# Reading a minibinder's interface with a STAS/SEC14 domain

The target is a STAS/SEC14 domain-containing protein from Cytophagales, and the sequence used here may be just one domain of it.

Target sequence: MKYSSANIDIDSGYYQGDPSLYFRFKGKFTEETSRLSSRAWHEEMDNNPLKQYVFIWDCEDMTGFEISARKLWYEYMSLHKHQIDRVVVISGSILIRNAARVMLEFFGLHSTVVKSREKFAEIKEMEGV

The binding site is mostly helical, with some loop at its edge, and mixes nonpolar side chains with polar and charged ones. The binder has 63 residues, with two helices joined by a loop.

Starting binder: MSEIEELMEASSKIAKELVKFIRKNKGNGEDSEKILEILFDEFLELMEFFEKIENEEKEEKKQ

Predicted structure:
């Protein structure tokens, strides 16, 4: 799948040989952005109910978020939790990294939190061998 | 020492303790899960508030 908008891009692909969804957040993560974009990745996962995905949340260009945006996102995550193998979070913001750590612990999802796309690329290469 | 650096350190300490609390209490029944959800929501509100303070300080430094 591929979804593109002003504030988020979503691309299906592979991470270390596993199917993945790469989320690139750009600017503020609003309720509207969450609602519109979550339809796209929800439909992808609904159409592939036995497929397991690695979620990659690239938040390096994210400048903020609305609490209401996260509630709808969490509802769809709960529906598809059984299809989410693990989550990688990329952010230079300690606040976003801390928010992600707590959230993923609450959902019981395995997570890796990295400070930059550069660090993500290093980790991707090491595990890929 | 800056106010922002103190907030960032507090954010990390709170997150660490909340992760420990979630690990200890997860799976202890529906009442426990509801309490965890409330704490999680409050933590995210606090992070949004810290973000507002951080953004305000950045604007002041530009002036």
């Amino acid at each position: 799948m591929k979804y593109s908008s002003a504030n988020i891009d979503i691309d299906s692909g592979y991470y270390q040989g596993d199917p993945s969804l790469y989320f690139r957040f750009k600017g503020k993560f609003t309720e509207e952005t969450s609602r519109l974009s979550s339809r796209a990745w929800h439909e992808e996962m609904d159409n592939n109910p036995l497929k397991q995905y690695v979620f990659i949340w690239d938040c390096e260009d994210m400048t903020g978020f609305e609490i209401s945006a996260r509630k709808l996102w969490y509802e769809y995550m709960s529906l598809h939790k059984h299809q989410i193998d693990r989550v990688v979070v990329i952010s230079g913001s300690i606040l976003i990294r801390n928010a992600a750590r707590v959230m993923l612990e609450f959902f019981g999802l395995h997570s890796t939190v990295v400070k930059s796309r550069e660090k993500f690329a290093e980790i991707k290469e090491m595990e890929g061998v | 020492m800056s106010e922002i650096e103190e907030l960032m350190e507090a954010s990390s300490k709170i997150a660490k303790e909340l992760v420990k609390f979630i690990r200890k209490n997860k799976g202890n029944g529906e009442d426990s899960e509801k309490i965890l959800e409330i704490l999680f929501d409050e933590f995210l509100e606090l992070m949004e508030f810290f973000e507002k303070i951080e953004n305000e300080e950045k604007e002041e430094k530009k002036q």

All structures here are computed, and every effect on binding reflects how a structure prediction model scores the interface, with nothing measured. Each variant is built on the current lead, the best design so far, and compared with it. Edited positions always belong to the binder.

## V19I

Q: V19, in helix 1, rests against the target's V102 and E105. What does the slightly larger isoleucine do?

A: V19I scores above the starting design and becomes the current lead. I19 keeps both contacts and also reaches target R101. Its extra carbon probably extends the packing while preserving valine's branched shape.

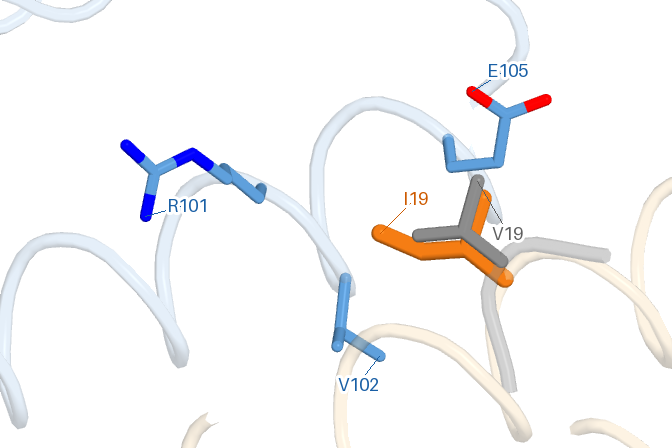
V19I beside target R101, V102 and E105, with the old side chain gray, the new one orange and target residues blue. In every panel, a dashed line is a polar contact in that particular model; the text counts only contacts that most of the models share.

## I22L+F43N

Q: I22 in helix 1 touches target E105 and F106, and F43 in helix 2 touches target N98 and V102. How do leucine and asparagine fare there?

A: The variant scores far below the current lead. No reliable bound structure emerges. Losing the aromatic ring over V102 is a plausible cause, though I22L may contribute.

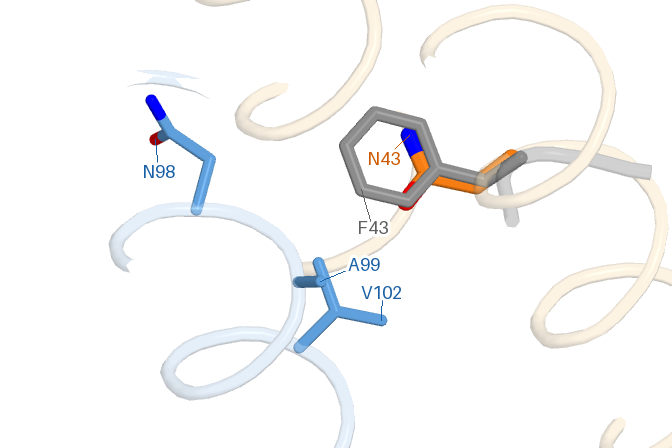
F43N with target N98, A99 and V102.

## R23K+M47D

Q: R23 in helix 1 forms a salt bridge with target E105, while M47 in helix 2 only grazes target F65, L95 and A99. What follows from lysine and aspartate?

A: The pair is predicted to diminish binding. K23 still touches E105 but loses the bridge. D47 contacts F65 and bridges to target R70, while binder F40 loses target Y74 and V102. The new charge pair may not repay the cost of placing aspartate in nonpolar surroundings.

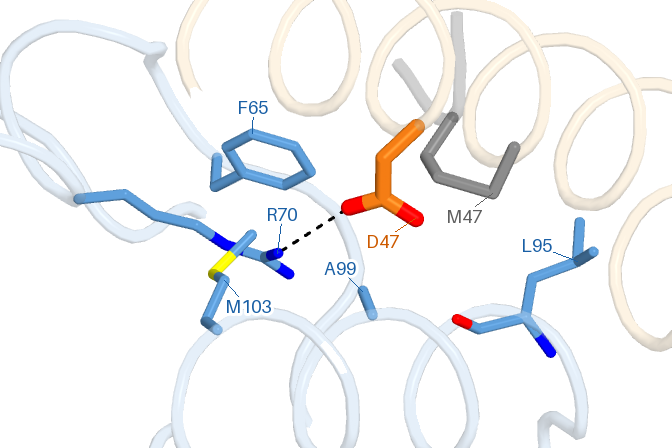
M47D among target F65, R70, L95, A99 and M103.

## S12T+L46F

Q: S12 in helix 1 hydrogen-bonds to target N98, and L46 in helix 2 has no consistent target contact. What happens when both grow?

A: The result scores well below the current lead, and the model cannot place the binder with confidence. Threonine's methyl might crowd N98, or phenylalanine might disturb the binder's own packing.

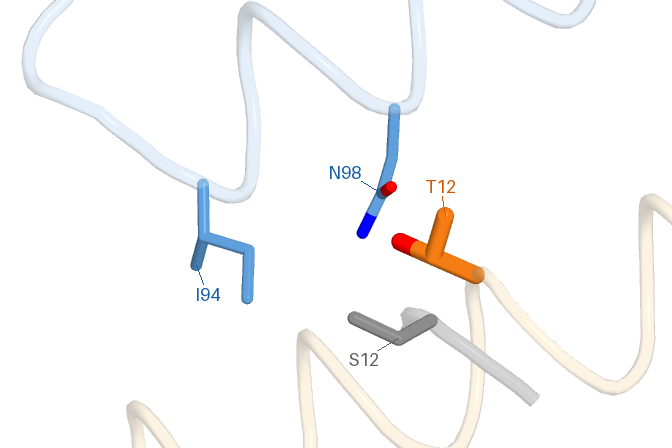
S12T near target I94 and N98, with the variant overlaid on the earlier design's pose.

## F43Y

Q: F43 lies against target N98 and V102. What difference does a hydroxyl on its ring make?

A: F43Y is predicted to diminish binding sharply. Y43 touches V102 and A99 but leaves N98, and binder L44 loses A99, although binder D41 gains a salt bridge to target K71. The ring probably occupies a snug, nonpolar space that suits a hydroxyl poorly.

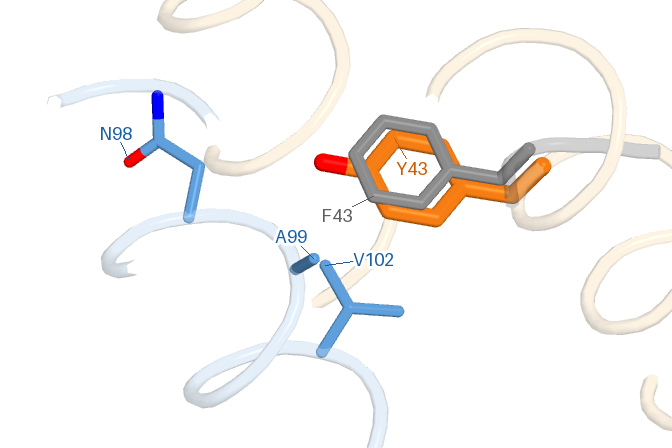
F43Y with target N98, A99 and V102.

## L18I+F50Q

Q: L18 in helix 1 meets target V102, and F50 in helix 2 meets target L95. How do isoleucine and glutamine compare?

A: Together they score far below the current lead. The binder's placement becomes uncertain. Glutamine likely covers L95 less well than an aromatic ring does, but the altered branching at position 18 could also matter.

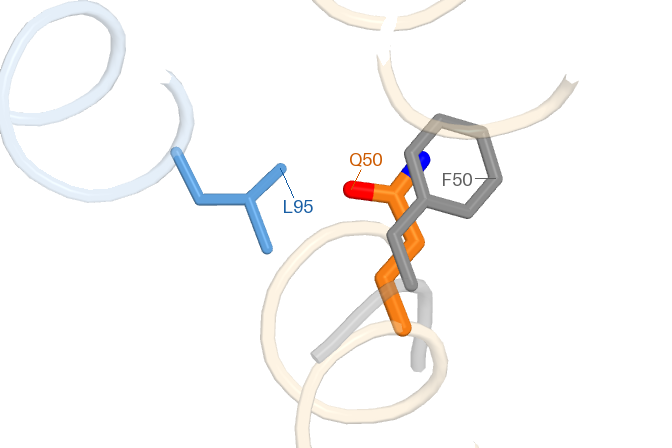
F50Q beside target L95.

## I19P

Q: I19 contacts target R101, V102 and E105. What does proline do here?

A: I19P scores far below the current lead and yields no dependable complex. Proline lacks the backbone NH that helical hydrogen bonding needs, so it probably distorts helix 1 as well as shortening the side chain's reach.

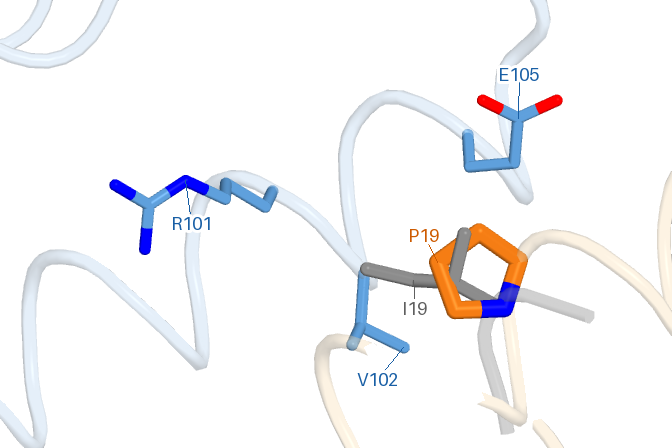
I19P with target R101, V102 and E105.

## R23K+L36E

Q: R23 pairs with target E105, and L36 in helix 2 leans on target F106. What is the effect of lysine and glutamate?

A: Predicted binding is greatly diminished, with no convincing docked arrangement. Lysine preserves the positive charge, whereas glutamate puts a negative one against a nonpolar ring, making L36E the likelier cause.

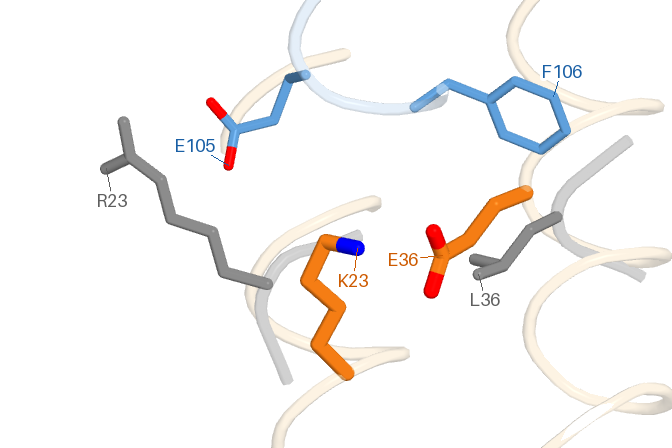
R23K+L36E near target E105 and F106, with the variant superimposed on the earlier design's pose.

## I22R+R23N

Q: I22 touches target E105 and F106, next to the bridge from R23 to E105. What if the arginine sits one position earlier, followed by asparagine?

A: This variant scores far below the current lead, and its position on the target is unresolved. The edits remove both a nonpolar side chain and the existing charge pair. Arginine at 22 may point the wrong way to replace either.

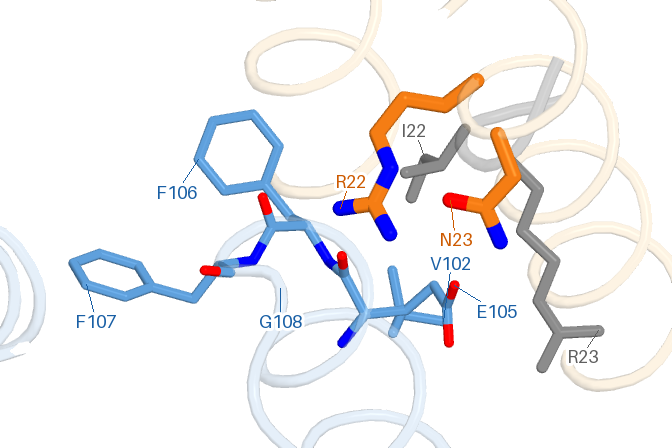
I22R+R23N near target V102, E105, F106, F107 and G108, with the variant placed in the earlier design's pose.

## K26R+E37L

Q: In the current lead, loop residue K26 hydrogen-bonds to the backbone of target E105, and E37 in helix 2 touches target F106. What do arginine and leucine bring?

A: They are predicted to boost binding, and both enter the current lead. R26 keeps the backbone bond, adds a salt bridge to E105 and touches target G108. L37 contacts both Y74 and F106 on the target, though binder I22 and F40 lose F106. Arginine's broad charged tip and leucine's fit against aromatic rings could each account for the gain.

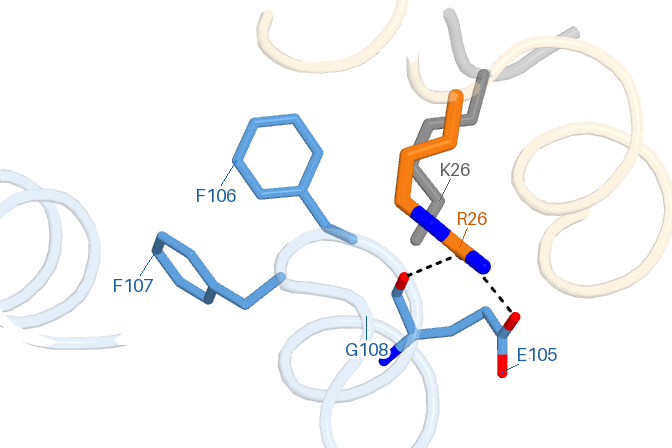
K26R with target E105, F106, F107 and G108.

## L44Y+E48F

Q: In helix 2, L44 sits against target I67 and A99, while E48 only brushes target F65, E66 and I67. How do two aromatic rings fare?

A: The variant scores far below the current lead. Y44 touches target F65, R70 and A99, and F48 reaches M62, G64, F65 and I96, but binder E51 loses its hydrogen bond to the G64 backbone. Despite the new contacts, the added bulk may shift the helix unfavorably.

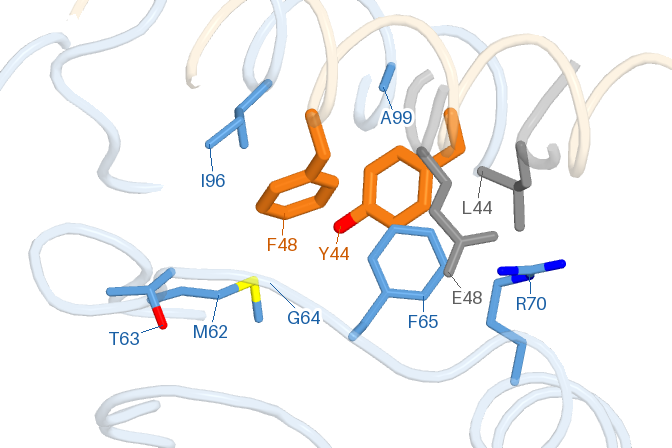
L44Y+E48F among target M62, T63, G64, F65, R70, I96 and A99.

## E45D+E48P

Q: E45 in helix 2 touches target I67, and E48 skims the same region. What comes of aspartate and proline?

A: They are predicted to diminish binding substantially, and no trustworthy pose results. Both favor helices less than glutamate does, proline especially, so damage to helix 2 is a reasonable inference.

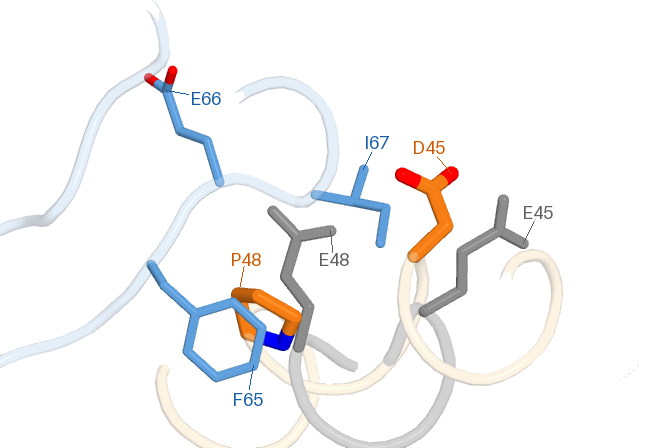
E45D+E48P near target F65, E66 and I67, with the variant laid over the earlier design's pose.

## M47F

Q: M47 now contacts target L95. How does phenylalanine compare?

A: M47F scores far below the current lead. F47 keeps L95 and adds target N98 and A99, so the contacts alone do not explain the drop. Given the M47D result too, this spot may need a side chain that is both nonpolar and flexible.

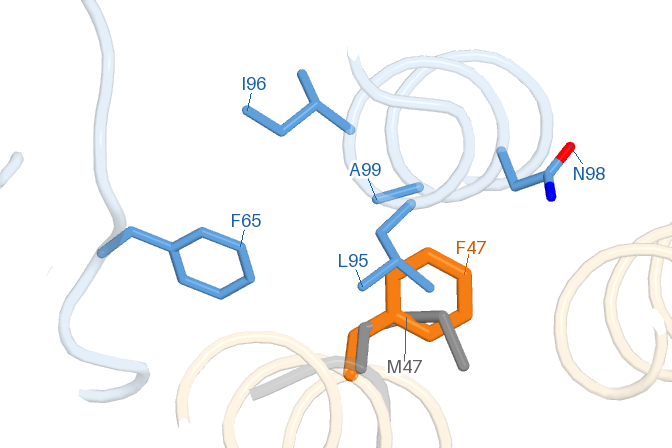
M47F among target F65, L95, I96, N98 and A99.

## A15P+F43Q

Q: A15 in helix 1 touches target N98, and F43 touches N98 and V102. What do proline and glutamine change?

A: Predicted binding is heavily diminished, and the model finds no assured fit. Proline could kink helix 1, while glutamine replaces a nonpolar ring with a polar group. Either might suffice.

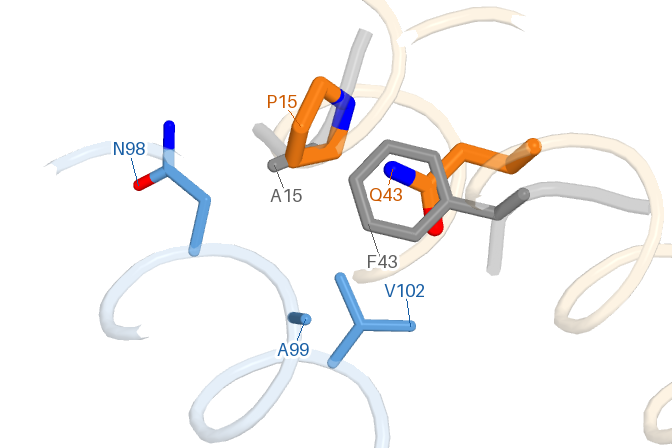
A15P+F43Q with target N98, A99 and V102.

## R23K

Q: R23 makes its salt bridge to target E105. What does lysine do as the only edit?

A: R23K scores about level with the current lead and is not kept. K23 touches E105 without the bridge, which appears dispensable here. That points toward M47D and L36E in the earlier pairs, although those lacked R26, which may now compensate.

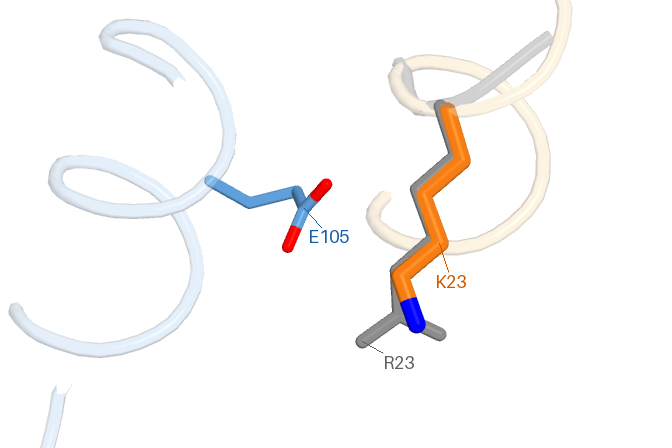
R23K beside target E105.

## A15I+E51V

Q: A15 lies against target N98, and E51 in helix 2 touches target G64 and hydrogen-bonds to its backbone. What about two branched, nonpolar replacements?

A: The pair scores far below the current lead, leaving the bound structure in doubt. Isoleucine may be too large beside N98, and valine's side chain cannot hydrogen-bond. Their effects cannot be separated here.

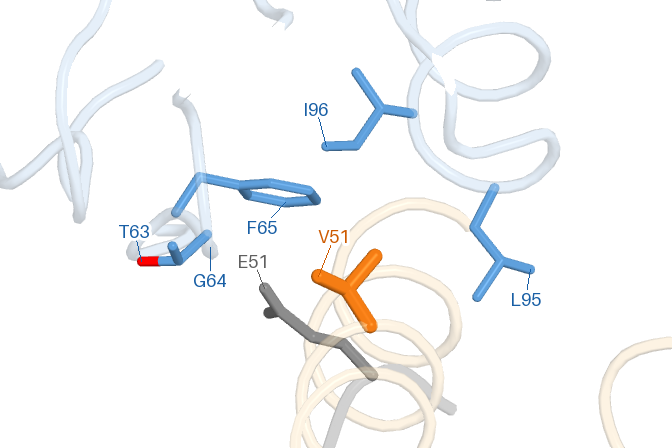
E51V near target T63, G64, F65, L95 and I96.

## M8E+F40S

Q: M8 in helix 1 contacts target I94 and L95, and F40 in helix 2 contacts target Y74, V102 and M103. What happens when both turn polar?

A: The variant is predicted to boost binding and becomes the current lead. E8 retains only I94, and S40 just grazes V102 and F106. Elsewhere, binder F43 and M47 gain target A99 and E48 gains F65, while E45 loses I67 and E51 loses its G64 bond. Removing the ring may let helix 2 settle differently, but neither edit is tested alone.

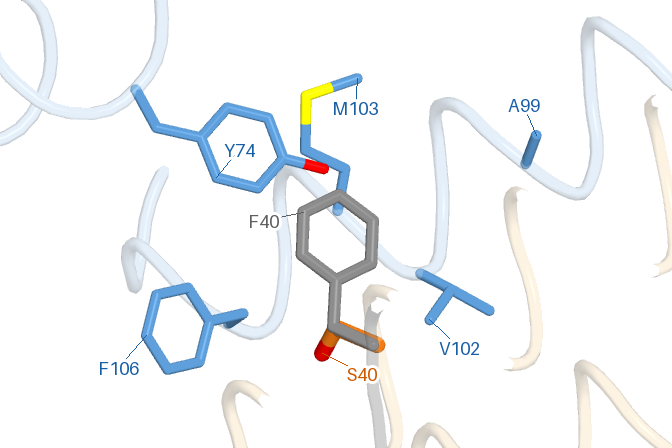
F40S with target Y74, A99, V102, M103 and F106.

## L46F+I53L

Q: Neither L46 nor I53, both in helix 2, keeps a steady hold on the target. What do phenylalanine and leucine do there?

A: The variant scores far below the current lead. Neither new residue makes a lasting target contact, and binder L44 loses target I67. The contacts explain little. L46F appears in both this and an earlier low-scoring pair, hinting at disturbed packing within the binder.

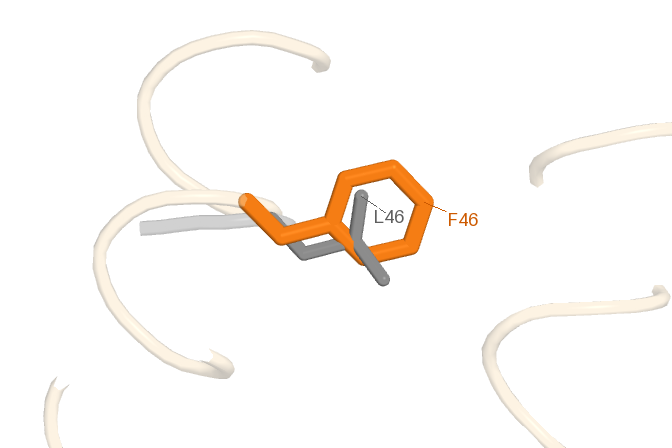
L46F, with no target residue close enough to be drawn.

## The resulting design

The best design carries M8E+V19I+K26R+E37L+F40S. It scores far above the start, and its predicted interface is confident.

Final binder: MSEIEELEEASSKIAKELIKFIRKNRGNGEDSEKILLILSDEFLELMEFFEKIENEEKEEKKQ

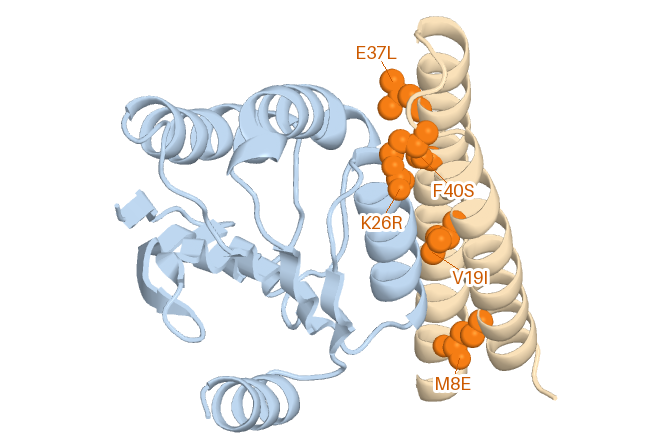
The final complex, with the target pale blue, the binder pale orange and side chains that differ from the start as orange spheres.

## What this target wants from a binder

The predictions favor nonpolar side chains over the target's L95, A99, V102 and F106. On the binder, the clearest preferences are isoleucine at 19, phenylalanine at 43 and methionine at 47, each supported by a single edit. L18, I22, L36, L37, L44 and F50 complete the packing, though the evidence for them comes from paired edits.

Polar contacts surround this packing. Small binder residues face target N98, with S11 and S12 hydrogen-bonding to it and A15 resting against it. Target E105 is met by positive charges, R26 and either arginine or lysine at 23. Binder D41 pairs with target R70, and E51 hydrogen-bonds to target S93.

The predictions argue against proline in the helices, polar groups at binder positions 36, 43, 47 and 50, and extra bulk at 15, 44, 46, 47 and 48, with the caveat that most of these edits come in pairs. More contact is no guarantee of better predicted binding: phenylalanine at 47 touches more of the target and scores lower, while the best design has only a serine at 40.